User: The target is an effector-binding domain-containing protein from Micrococcales: MVTEGAPEIVELERTTIAAIRETVPMAEITAFFDRAFGTLMRVLQSQGLAPAGPPVGVYWSMPTDRVDVSVGFPTAREAVPAGGVAPEHLPGGRALQLTHVGSYDSMTRSYDRMVRWAGERSLELGPMMWETYLTEPSPEGDASAARTLITWPLRDDA

The starting design is a 90-residue minibinder: MSKKERERERVKRDIKEFKEVLKGLIKSFKKKPRVYKKLKELLDYILKKEKEGEEFTEKDVDEILSDIANIMEDEVKRLLNDKGIRPRLR

Co-folded model of the target and the binder:
Amino acid sequence: MVTEGAPEIVELERTTIAAIRETVPMAEITAFFDRAFGTLMRVLQSQGLAPAGPPVGVYWSMPTDRVDVSVGFPTAREAVPAGGVAPEHLPGGRALQLTHVGSYDSMTRSYDRMVRWAGERSLELGPMMWETYLTEPSPEGDASAARTLITWPLRDDA
Amino acid sequence: MSKKERERERVKRDIKEFKEVLKGLIKSFKKKPRVYKKLKELLDYILKKEKEGEEFTEKDVDEILSDIANIMEDEVKRLLNDKGIRPRLR
Repeated sequence: MVTEGAPEIVELERTTIAAIRETVPMAEITAFFDRAFGTLMRVLQSQGLAPAGPPVGVYWSMPTDRVDVSVGFPTAREAVPAGGVAPEHLPGGRALQLTHVGSYDSMTRSYDRMVRWAGERSLELGPMMWETYLTEPSPEGDASAARTLITWPLRDDA
Repeated sequence: MSKKERERERVKRDIKEFKEVLKGLIKSFKKKPRVYKKLKELLDYILKKEKEGEEFTEKDVDEILSDIANIMEDEVKRLLNDKGIRPRLR
């Protein structure tokens, strides 16, 4: 049994990712991830760039029926734009982080917890956030054991 | 500086970058023993070759890059088999 931790405020370094960004219908996000990761791997290898960390999904604004989303990998240096792949930057500064343990279907519980936690402390969450996919601890691919690190920058105007 | 010396310097930079990438990946995947082992074996290979004073070639750079990419592709395939990846911010 794995106990979920509490949300934490962290100080981020600005980071570079190589990413593909599209606005897609919410129902098509999985298909977008599938094709985008394939293109990412090919383009990065052609440029001599290795993925430098786990894959990320970046949500640039609050989703509606359409989602402005990037799929990417951290890289040690900026990729040259090609094939829809471009460098993007994840902001530095204060952010709220929480590790979600379990299937992606239960992610709403973690998001609700982060929003409530921030509100209780008069902290304002910004419009963008990202998920870092730490993959499942089980070799059988049991989604209930999956770990996703949620990073949500705080709006600090300063 | 000759063409061969420039090539040697590029290889040195790439190997240095790959070591730092591997150290970060190892930290990220320490809870996945199979992935961790593959990454550590690759880093250990690089460190041993350096300790023994062996030079790396462009072929070595290509092979190390391919090994890292293949490891990460396998992890992406595992992620994609979880059909529940989508936002929950509605």

Where does it sit?

Advisor: Binder helix 1 lies along the target's A52–P54 loop stretch. Helix 3 runs from target Q45–P51 across F37, F73, F33 and Y133, and helix 4 reaches target Y104 and I29. All structures and binding outcomes here are computed, not measured.

User: Binder K83 has no steady target contact. Is K83Y worth making?

Advisor: Not for binding; no change is expected, so the start remains the reference. Y83 meets target Y104, Y133 and A146 and hydrogen-bonds to T148 and the R147 backbone. Binder I85 and L89 lose target F33 and M129, respectively, perhaps cancelling the benefit.

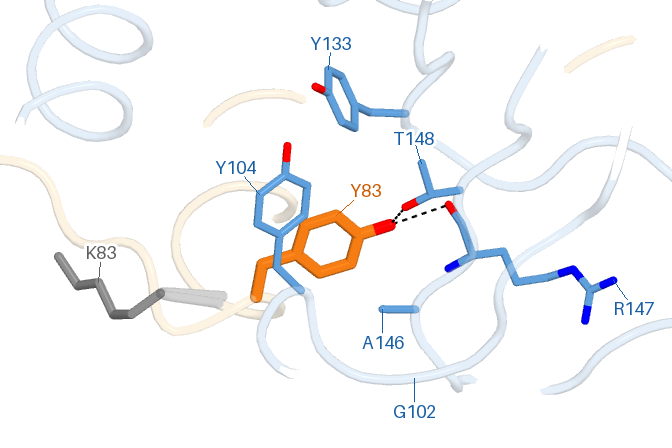
K83Y near target Y104, Y133 and T148, with the old binder overlaid on the new pose: old side chain gray, new orange, target residues blue. In every panel, a dashed line is a polar contact in that particular model; only those that persist from model to model count as bonds in the text.

User: Binder E75 grazes target T135, while binder P87 rests on target I29 and Y59. What does E75F/P87Q do?

Advisor: It strengthens predicted binding and becomes the reference. F75 nestles against target P55 and Y133 through E136, while Q87 only brushes target Y104 and D105. Binder R78 gains target E136, and binder L89 leaves target Y111 and M129. The ring plausibly fills underused surface, but neither substitution is tested alone.

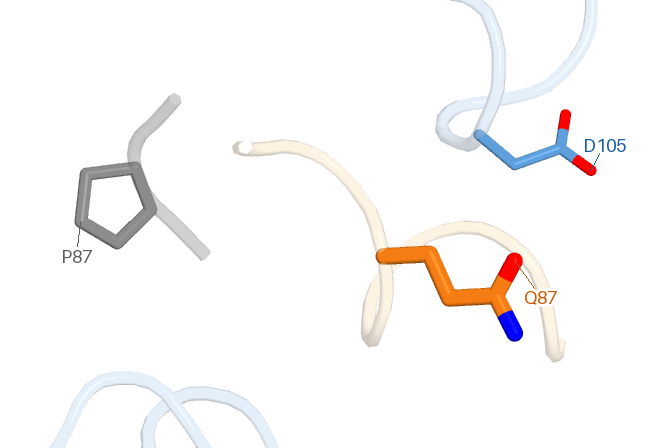
P87Q near target D105, with the old binder overlaid on the new pose.

User: Binder E17 touches target A76 and salt-bridges R77; binder L25 lies on target A52 and G53. Would E17R/L25Q make binding worse or better?

Advisor: Far worse, by prediction. No reliable pose emerges, so the new contacts are unknown. Replacing a salt bridge with two facing positive charges is a plausible cause.

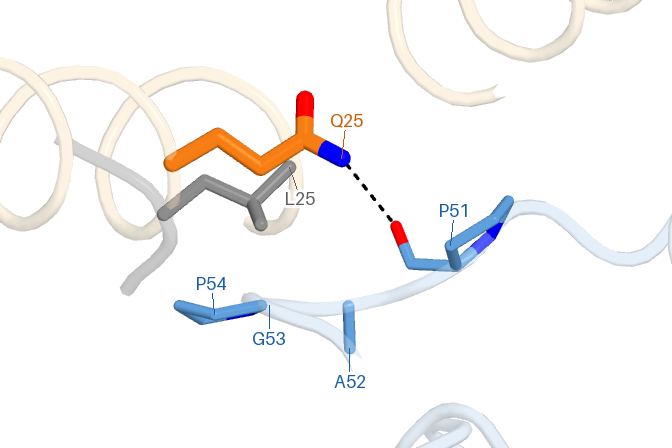
L25Q beside target P51, A52, G53 and P54.

User: Binder K32, in a loop, holds no lasting contact in the reference. How does K32N compare?

Advisor: It is predicted to bind more tightly and is carried forward. N32 touches target T135 and hydrogen-bonds to E136 and the L134 backbone, while binder K31 gains target R147. The short amide probably suits these polar groups better than a long, flexible lysine.

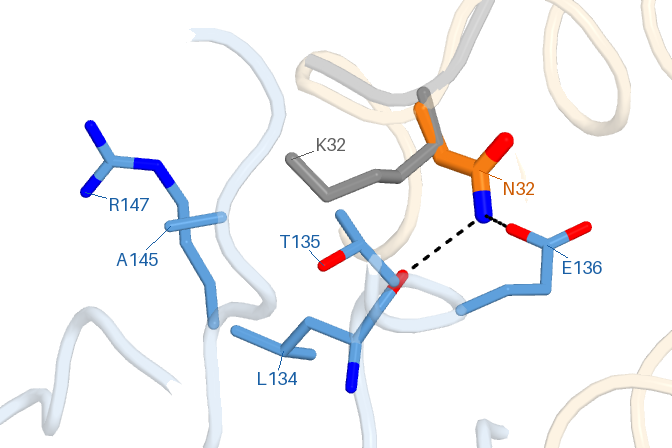
K32N beside target L134, T135 and E136.

User: Binder L89, in helix 4, leans on target I29. Is L89V worthwhile?

Advisor: Not for binding, which is predicted to stay level, so L89 stays. V89 just skims target M26, suggesting the I29 contact contributes little.

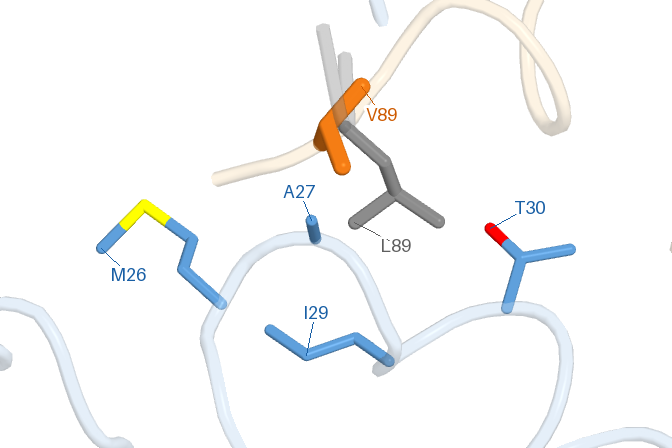
L89V near target M26, I29 and T30.

User: And what does L89I do, starting from that same contact with target I29?

Advisor: Nothing notable; predicted binding holds and the reference stands. I89 has no consistent partner, again suggesting this position bears little load.

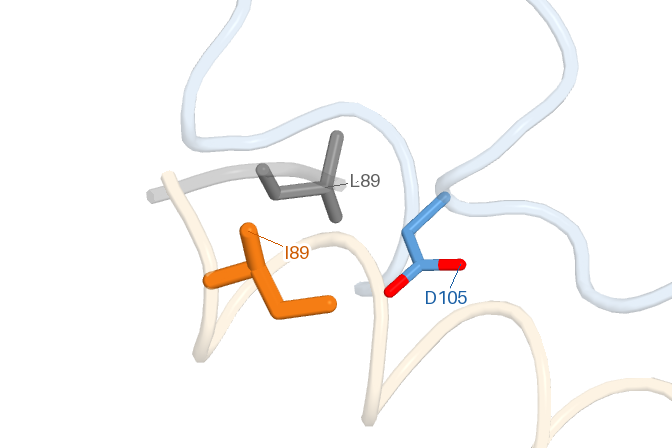
L89I near target D105, with the old binder overlaid on the new pose.

User: Binder L25 covers target A52 and G53. Would L25S be better or worse?

Advisor: Neither, in the prediction, so it is not kept. S25 hydrogen-bonds to the backbone of both residues, which may make up for the lost nonpolar packing.

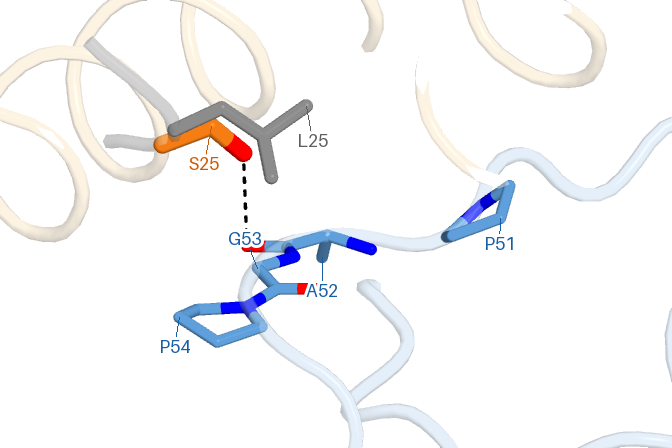
L25S beside target A52 and G53.

User: Binder L79 contacts target Y104 and Y133, and binder D82 contacts target P137. Describe L79W/D82W against the reference.

Advisor: Modelled binding is about equal, and the reference stays. W79 lies against target F33, Y133 and E136, and W82 against P137. Binder R78 gains a salt bridge to target E136, but binder I85 loses target Y104. The larger rings seem to trade contacts without a net benefit.

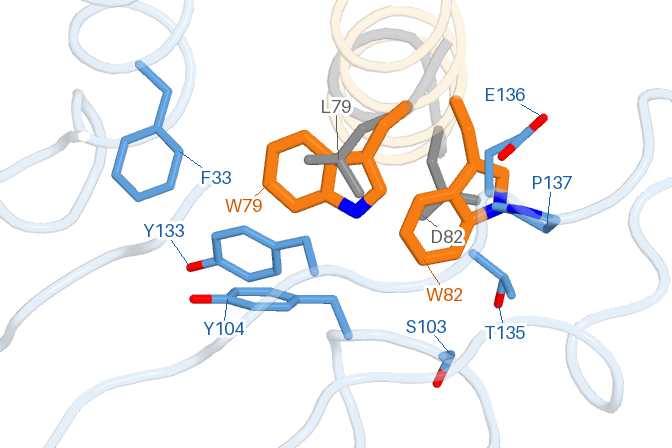
L79W/D82W among target F33, Y104, Y133, E136 and P137.

User: Binder V21, in helix 1, sits on target A52. Is V21W worth a try?

Advisor: Probably not; binding is predicted to fall sharply. W21 reaches target L49, A50, A52 and A76, but binder E17 and F18 lose their packing against target A76 and A50. The bulky ring likely disturbs the helix's close fit.

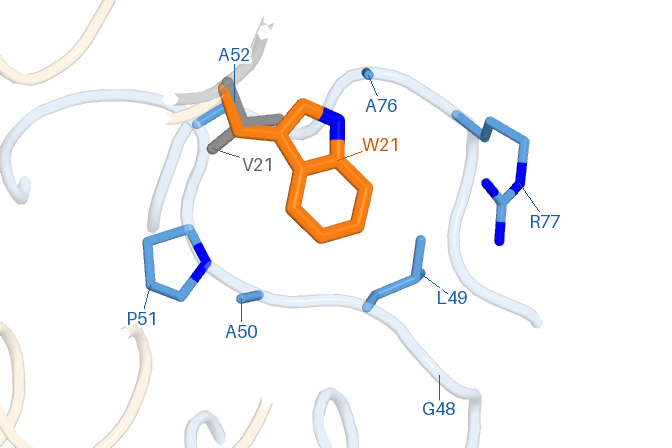
V21W among target L49, A50, A52 and A76.

User: Binder D82, in a loop, touches target P137. What does D82L do?

Advisor: Predicted binding holds steady, so D82 remains. L82 touches target E136 and P137, and binder I85 gains target F33, while binder R78 loses target E136. These shifts may balance out.

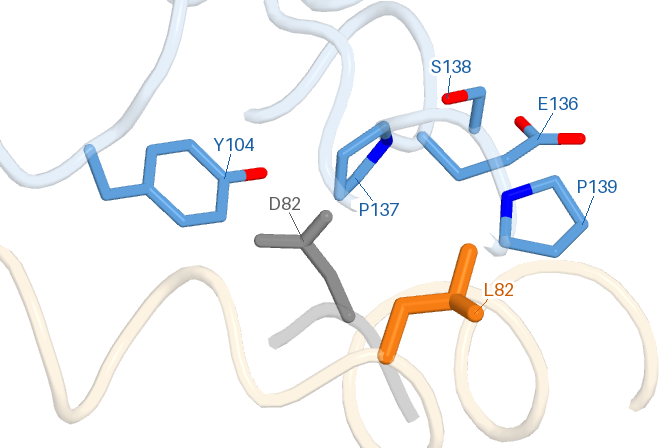
D82L beside target E136 and P137.

User: In helix 3, binder S66 grazes target Q45 and binder L80 rests on target F33. Would S66T/L80K help or hurt?

Advisor: Neither is expected, and the reference is unchanged. T66 hydrogen-bonds to target Q45, K80 lies against target D34, and binder L89 picks up target P63 and Y111. The gains may be minor or offset by losing F33.

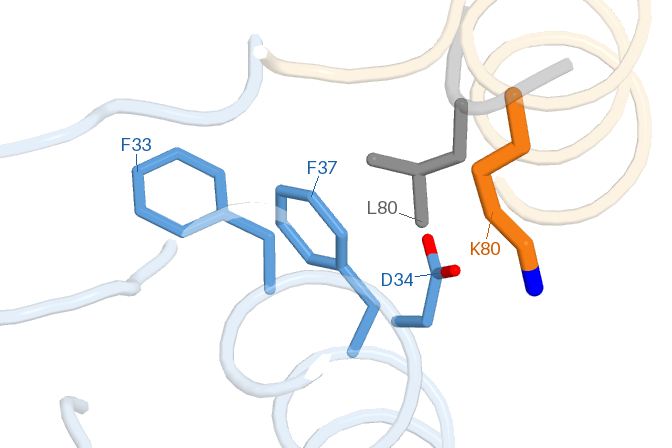
L80K near target F33, D34 and F37.

User: Binder L25 lies on target A52 and G53, and binder R88 salt-bridges target E131. How does L25F/R88K compare with the reference?

Advisor: It is predicted to bind much more weakly. F25 spans target P51 through G53, K88 has no steady partner, and binder F18 loses target A50. Crowding at the loop, the missing salt bridge or both could be responsible.

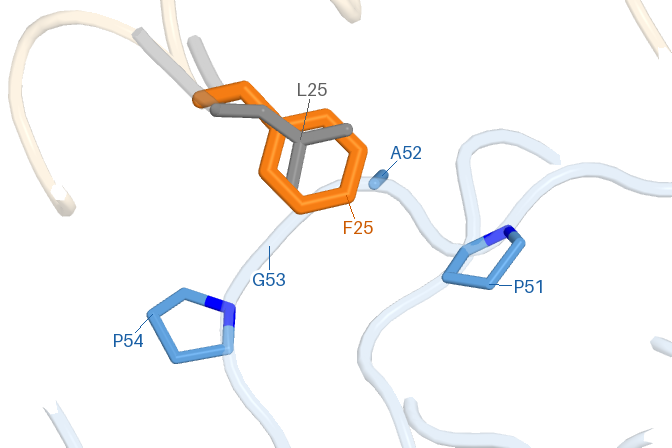
L25F beside target P51, A52 and G53.

User: Binder M72 contacts target P51 and F73, near binder L25 on target A52 and G53. Is L25Q/M72V worth it?

Advisor: Not for binding; no change is predicted, and neither is kept. V72 retains both partners, while Q25 touches target A52 and hydrogen-bonds to the P51 backbone. Glutamine's acceptance here points toward E17R as the trouble in E17R/L25Q, without proving it.

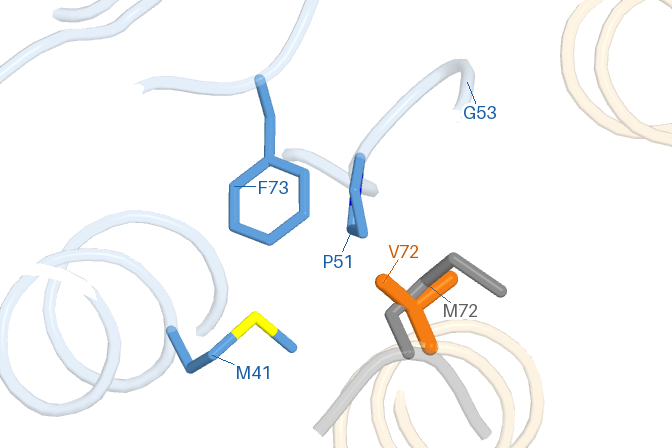
M72V near target M41, P51 and F73.

User: Binder L65 nestles against target Q45, G48, L49 and A50, with binder L25 still on target A52 and G53. What does L25I/L65S do?

Advisor: It greatly weakens predicted binding. I25 keeps leucine's partners, but S65 scarcely reaches target G48 through A50. Binder E73 gains target M41, and binder R88 hydrogen-bonds to target Y111. Lost L65 packing is the likelier cause, though this step does not isolate it.

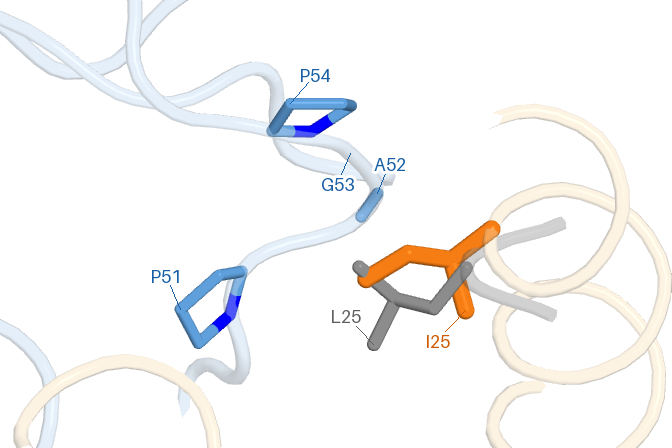
L25I beside target A52 and G53.

User: Binder S66 only brushes target Q45. Would S66R be worse or better?

Advisor: Neither, as modelled, so S66 stays. R66 finds no stable contact and probably points into solvent.

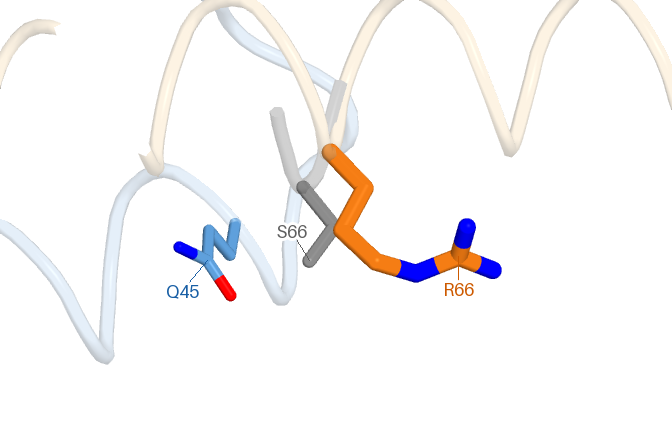
S66R near target Q45.

User: Which design ranks best overall?

Advisor: The K32N/E75F/P87Q variant, with a confidently modelled interface and far better predicted binding than the start: MSKKERERERVKRDIKEFKEVLKGLIKSFKKNPRVYKKLKELLDYILKKEKEGEEFTEKDVDEILSDIANIMEDFVKRLLNDKGIRQRLR

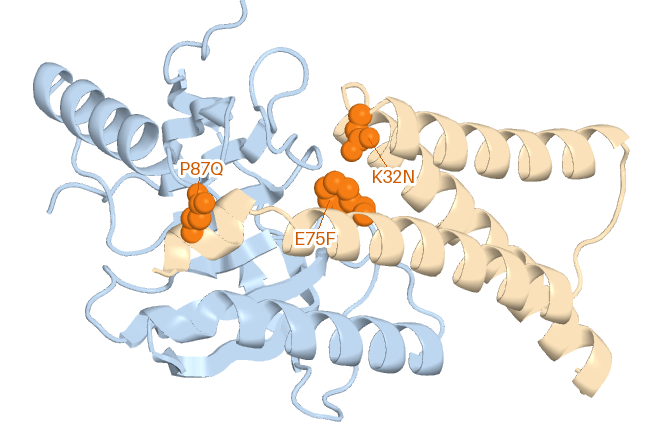
The whole final complex, target pale blue and binder pale orange, with the K32N/E75F/P87Q side chains as orange spheres.

User: What does this target want from a binder?

Advisor: The predictions favor engaging target Y133 through E136, with a short hydrogen-bonding amide at binder position 32 and probably an aromatic ring at 75, whose gain comes together with P87Q.

Along target G48 through P54, they favor a close fit: a compact side chain at binder 21 and, apparently, a leucine-sized nonpolar one at 65. Binder 25 accepts leucine or a polar residue that bonds to the target's backbone. Paired substitutions also suggest keeping binder E17 opposite target R77, and possibly binder R88 opposite target E131.

The substitutions tried at binder 66, 72, 79, 80, 82, 83 and 89 leave predicted binding about level, even where they add contacts. The clearest thing to avoid is bulk at binder 21; less certain hazards are a positive charge at 17, a ring at 25 and a small polar residue at 65.